# Side-chain changes in a nanobody directed at ribosomal protein uL24

The site on bacterial large ribosomal subunit protein uL24 posed a mixed chemical problem. Its strands presented methionines and branched hydrocarbon side chains, while the adjoining loops offered exposed backbone and charged lysines. A binder had to cover the nonpolar surface while accommodating its polar rim.

Target sequence: MKMYRIRKDDKVMVIAGKDAGKIGKVLKILRKKDRVLVEKTNMVKRHMRPNPYAQQPGGIVEKEMPIHVSNVMVVCSACGKATRVGYKTIESEGKEKKVRFCKKCNEVME

Starting nanobody (VHH): DVQLQASGGGSVQAGGSLRLSCVASQNIRNFLLMGWYRQVPGSQRERVALIVDDRLNYAGSVEGRFTISRDNAKNSIYLQMNNLKPEDSAVYYCRAYNSYDYWGQGTQVTVSS

Co-folded model of the target and the binder:
Amino acid sequence: MKMYRIRKDDKVMVIAGKDAGKIGKVLKILRKKDRVLVEKTNMVKRHMRPNPYAQQPGGIVEKEMPIHVSNVMVVCSACGKATRVGYKTIESEGKEKKVRFCKKCNEVME
Amino acid sequence: DVQLQASGGGSVQAGGSLRLSCVASQNIRNFLLMGWYRQVPGSQRERVALIVDDRLNYAGSVEGRFTISRDNAKNSIYLQMNNLKPEDSAVYYCRAYNSYDYWGQGTQVTVSS
């Protein structure tokens, strides 16, 4: 499986579309669609039908909709800046390991 | 620490133009995002125009009428507002982001019909 530049729990900034400028935590990665769910971002309102058997009265709820990965940038945990992610191979515990690094501060990213 | 100073607001009749300026206290090449938001009383701030990683982003309601630009030598961004409408009346705030979120004090734009 290829190294993905975005991981769950990354802090990201939305950089295109209606939610450009918003910052949030990655909740889920949809690898097959190249999309992510970002906390409290790309919200839609849905009408939920009542379900009396589950004691759910229905109404309007908000939920996150997926955002294409090209429309977000990772905020680096080391320097705190939004950045493009690079990749390099390092030796860790006797094995070669491909890791992300911040192109702005050159620190390895988790 | 970063300070943002917004200016250029004022009153104008519909169809008119204004140019907003925002001057930063440090090199604006350090920011991933700079841009403009606006707010009318009782509403949340809304996006107007941003420069994010050198890409321009406009709200649909202003596209074609507003142009955002920057001047790195003056540490400034600008918002050229043409064909102004009464619904463009608001306080306009500049924003900058690198690792922290910075906001200017705002400048009032009033468009009369």

All structures and effects on binding came from computational prediction, and none was measured. Residues were numbered sequentially along each chain, without an antibody numbering scheme. Each candidate was built from and compared with the reference, meaning the best design up to that point. All mutations were in the binder.

## R95T

Under R95T, the predicted interface became much weaker. R95, in CDR3, had hydrogen-bonded to the backbone of target G21, and the candidate could not be placed reliably. Threonine was probably too short to reach that backbone. The starting design remained the reference.

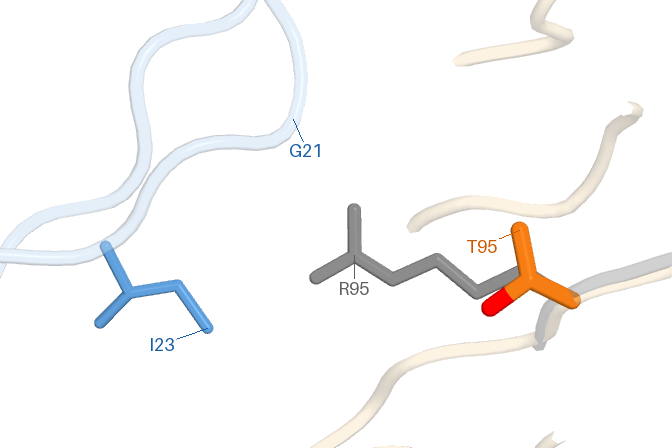
R95T, laid onto the earlier pose near target G21 and I23, with the old side chain gray, the new one orange and target residues blue. Each close-up shows one of several predicted models, with close polar atoms joined by dashes; some don't hold up in repeat predictions, and the text doesn't count them.

## L32R and L33F

With L32R and L33F present, the binder's modelled hold loosened, and both were discarded. These CDR1 leucines had covered target M13, with L32 also reaching target A82 and L33 target G21. The candidate's placement was uncertain. Either a charge or a bulky ring could have disturbed this nonpolar patch.

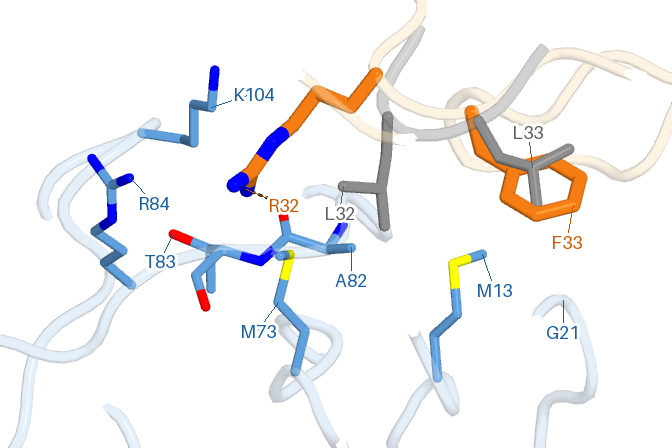
L32R and L33F near target M13, G21 and A82.

## V52I

With V52I, predicted binding improved. The CDR2 valine had rested against target I15, and isoleucine kept that contact while extending to target A20. Its extra carbon plausibly filled a small hydrophobic gap. This candidate became the reference.

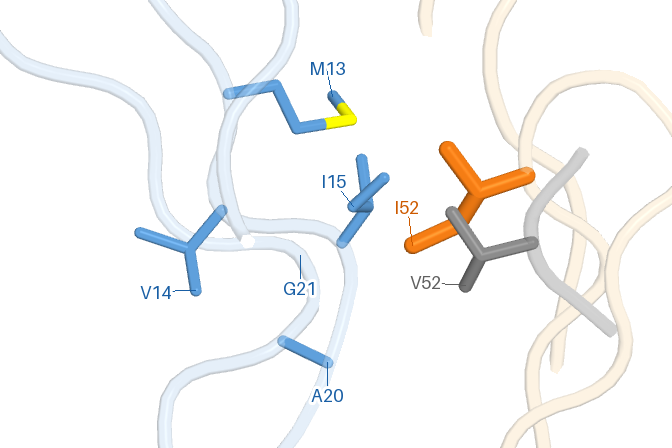
V52I beside target I15 and A20.

## D54G

Once D54G was made, the binder was predicted to grip about as tightly as the reference. Neither aspartate nor glycine at this CDR2 position made steady contact with the target, consistent with the lack of effect. D54 was retained.

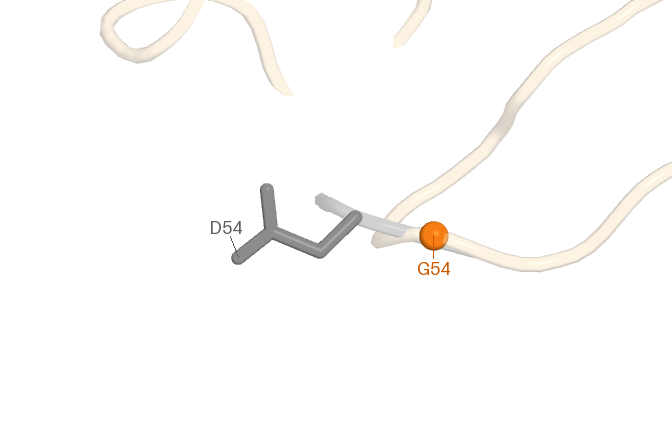
D54G, with no target residue close enough to be drawn.

## L33N

L33N badly hurt predicted binding and was rejected. Leucine had lain against target M13 and G21, whereas the asparagine candidate found no dependable binding position. The two side chains are similar in size, which suggested that the cost lay in placing a polar amide against a nonpolar surface.

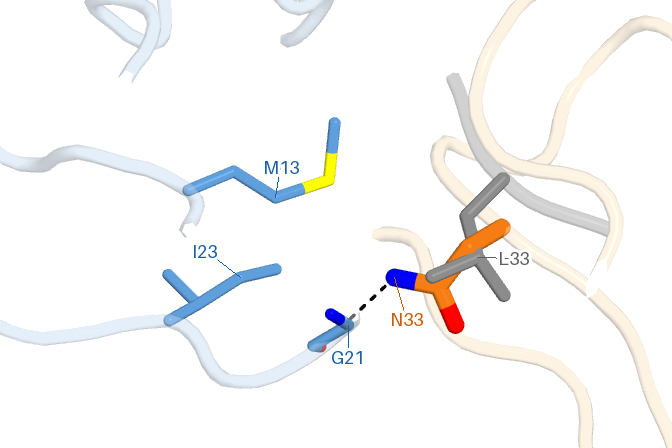
L33N near target M13, G21 and I23.

## N57Y

The N57Y candidate was computed to bind far more weakly than the reference and was dropped. N57, in CDR2, had touched target A20, and in the starting design had also hydrogen-bonded to the backbone of target G17. Tyrosine may have fitted poorly against this loop, but no reliable complex emerged to show how.

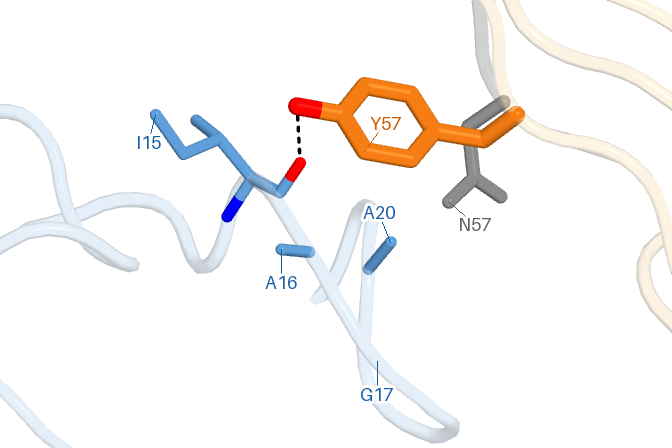
N57Y beside target G17 and A20.

## Y97I

Under Y97I, the modelled interface became much weaker, so Y97 stayed. This CDR3 tyrosine had spanned target M13 and I23, and the candidate's orientation was unresolved. Hydrophobicity alone appeared insufficient, since isoleucine offered neither the ring's broad face nor its hydroxyl.

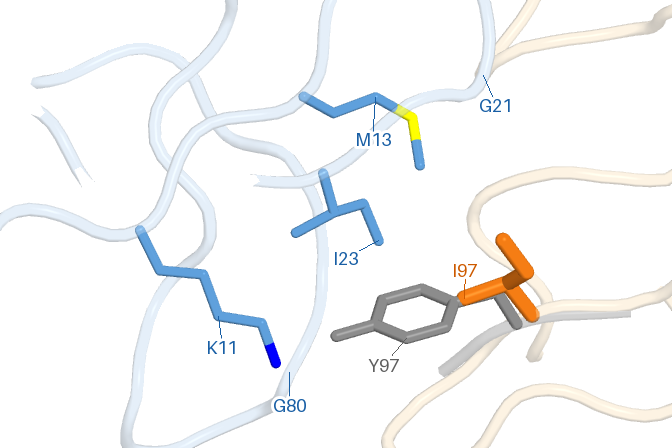
Y97I near target M13 and I23.

## L32I and D53E

With L32I and D53E present, the predicted hold was essentially unchanged. I32 met target M13 and A82 as leucine had, and E53, in CDR2, lay against target M73 as aspartate had. Both mutations conserved the side chain's chemistry and contacts, and the pair was not adopted.

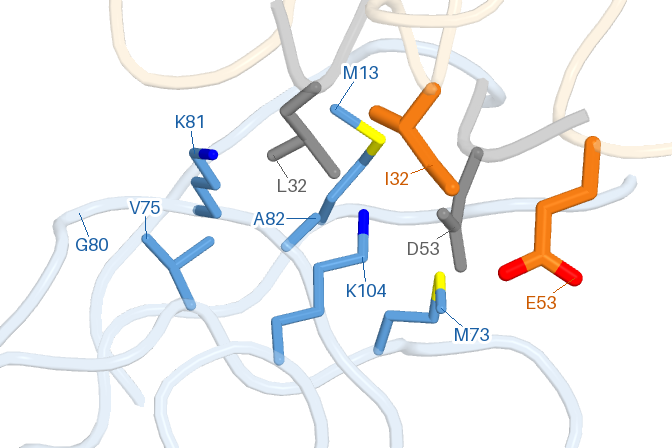
L32I and D53E near target M13, M73 and A82.

## N57W

With N57W, predicted binding weakened, and N57 was kept. W57 preserved the contact with target A20 and hydrogen-bonded to the backbone of target G17. The binder's framework residue R47 exchanged packing on target K18 for target D19 and gained a hydrogen bond to the backbone of target A20. These contacts did not readily explain the decline. The larger tryptophan cost less than tyrosine had, so size alone did not explain it either.

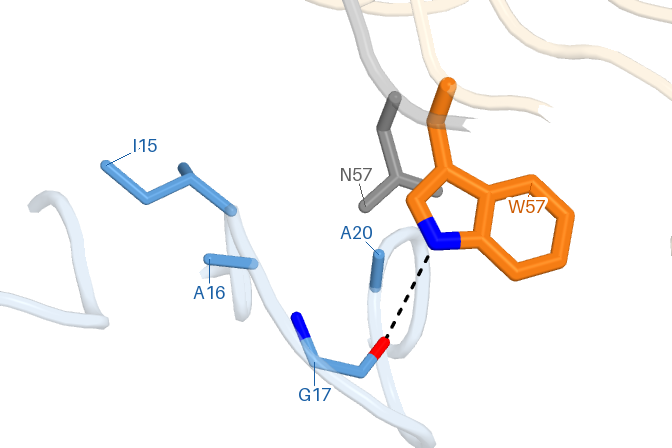
N57W beside target G17 and A20.

## N98P

Once N98P was made, the modelled grip was about as tight as that of the reference, which was retained. N98, in CDR3, had only grazed target G80, and proline similarly brushed target K81. This peripheral position apparently tolerated a more rigid backbone.

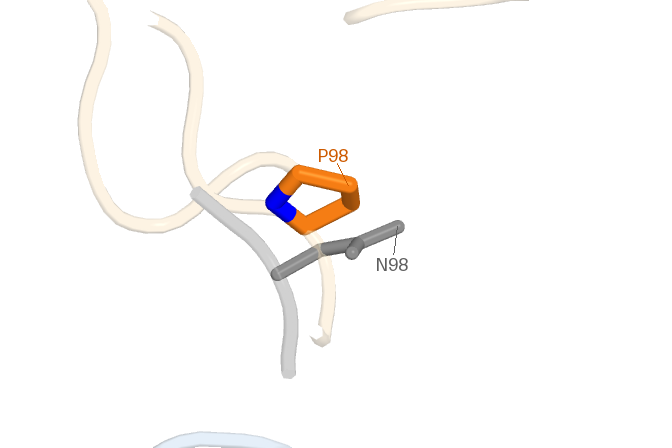
N98P, with the old binder laid onto the new pose and no target residue close enough to be drawn.

## L32I and N98D

Together, L32I and N98D helped predicted binding, and this candidate became the reference. I32 added target M73 to leucine's contacts with target M13 and A82. D98 lightly touched target G80, K81 and A82, bringing a negative charge near the lysine. Elsewhere, binder D53 gained a salt bridge with target R84, and binder Y97 a hydrogen bond to the backbone of target G80. The earlier neutral pairing of L32I hinted at a role for N98D, but neither mutation was tested alone.

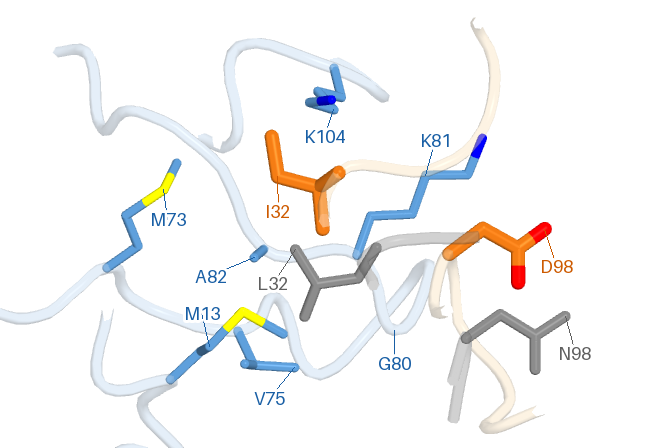
L32I and N98D near target M13, M73 and G80 to A82.

## D53T

The D53T candidate was predicted to bind about as strongly as the reference and was not adopted. Threonine gave up the salt bridge to target R84 and only skimmed target M73, where aspartate had packed. Binder R47 also lost contact with target A20. The salt bridge therefore seemed to contribute little.

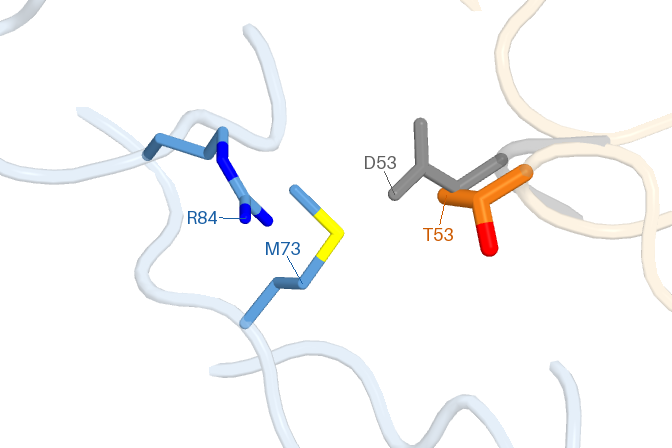
D53T near target M73 and R84.

## I52W and Y97F

Under I52W and Y97F, the predicted interface became much weaker, and both were rejected. The binder adopted a different pose, with W52 against target M48, P57 and V61 instead of target I15 and A20. F97 made no steady contact, whereas tyrosine had engaged target M13, I23 and the G80 backbone. Crowding by tryptophan, loss of the tyrosine hydroxyl, or both could have been responsible.

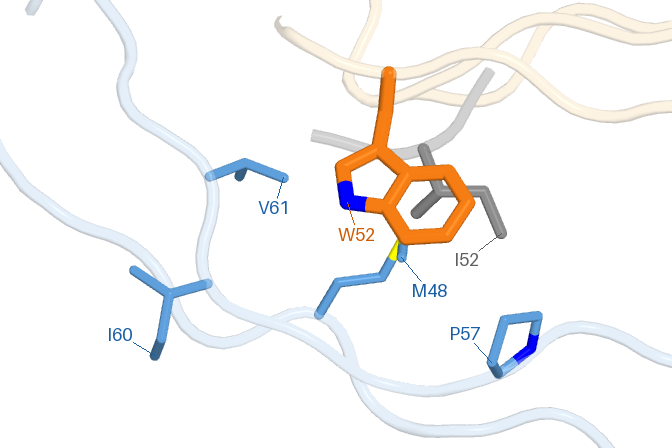
I52W near target M48, P57 and V61, with the old binder laid onto the new pose.

## D53N

With D53N present, the modelled hold tightened, and this candidate became the reference. Asparagine lost the salt bridge to target R84 but kept target M73 and added target I15. Binder I52 shifted from target A20 to target M13. A neutral amide may have settled against this hydrophobic edge more easily than either carboxylate, while reaching farther than threonine.

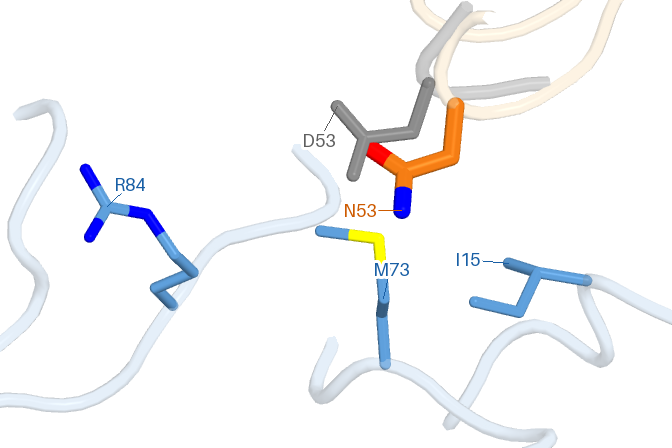
D53N near target I15, M73 and R84.

## Y97E

With Y97E, predicted binding weakened sharply, and Y97 was kept. Tyrosine had covered target M13 and I23 and hydrogen-bonded to the backbone of target G80, whereas the glutamate candidate settled into no clear position. As with isoleucine, loss of the ring and its hydroxyl was a likely cause, perhaps compounded by a charge against nonpolar side chains.

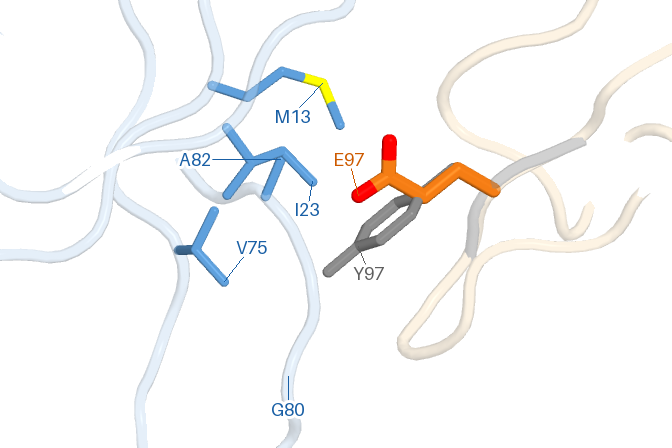
Y97E, laid onto the earlier pose near target M13, I23 and G80.

## L50I

Once L50I was made, the binder was expected to grip about as tightly as the reference, and L50 was retained. Both isomers at this CDR2 position contacted target A20. Binder I52 regained target A20, while binder L33 lost target M13 and binder N53 lost target M73, a redistribution with no evident net benefit.

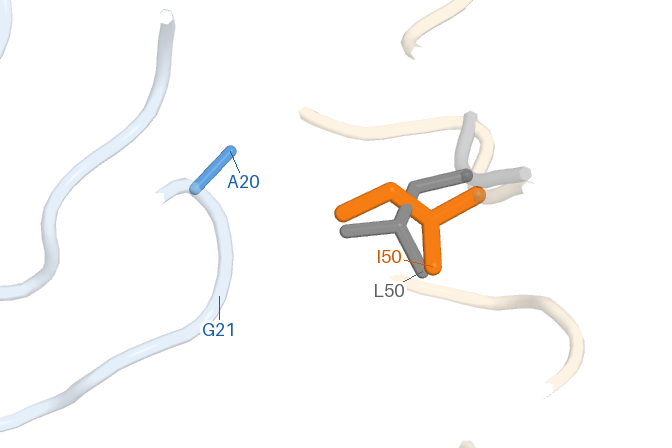
L50I beside target A20 and G21.

## Final design

The best design carried L32I, V52I, D53N and N98D. It was predicted to bind far better than the starting nanobody, with moderate confidence in the modelled interface.

Final sequence: DVQLQASGGGSVQAGGSLRLSCVASQNIRNFILMGWYRQVPGSQRERVALIINDRLNYAGSVEGRFTISRDNAKNSIYLQMNNLKPEDSAVYYCRAYDSYDYWGQGTQVTVSS

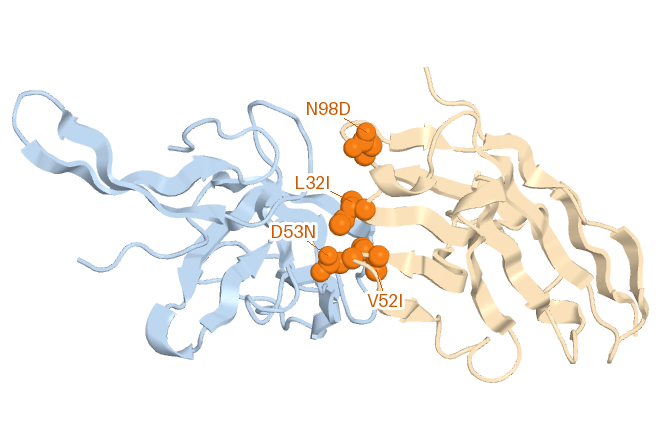
The whole final complex, with the target pale blue, the binder pale orange and the side chains that differ from the start shown as orange spheres.

## What the predictions favored

The predictions favored medium-sized aliphatic side chains at binder positions 32, 33, 50 and 52, covering target M13, I15, A20, G21, M73 and A82. They also favored tyrosine at 97, spanning target M13 and I23 and bonding to the G80 backbone, and arginine at 95, reaching the target G21 backbone. At the rim, asparagine was preferred at 53, against target I15 and M73, and at 57, by the target G17 backbone. Binder D98 paired with target K81 in the final model, although its separate contribution was not established. Binder R47 bonded to the target K18 backbone but was never varied.

The changes to avoid were a shorter side chain at 95, a polar one at 33, an aromatic ring at 57, and an aliphatic or acidic replacement at 97. Arginine at 32, phenylalanine at 33 or 97 and tryptophan at 52 were also suspect, although each was tested only in a pair.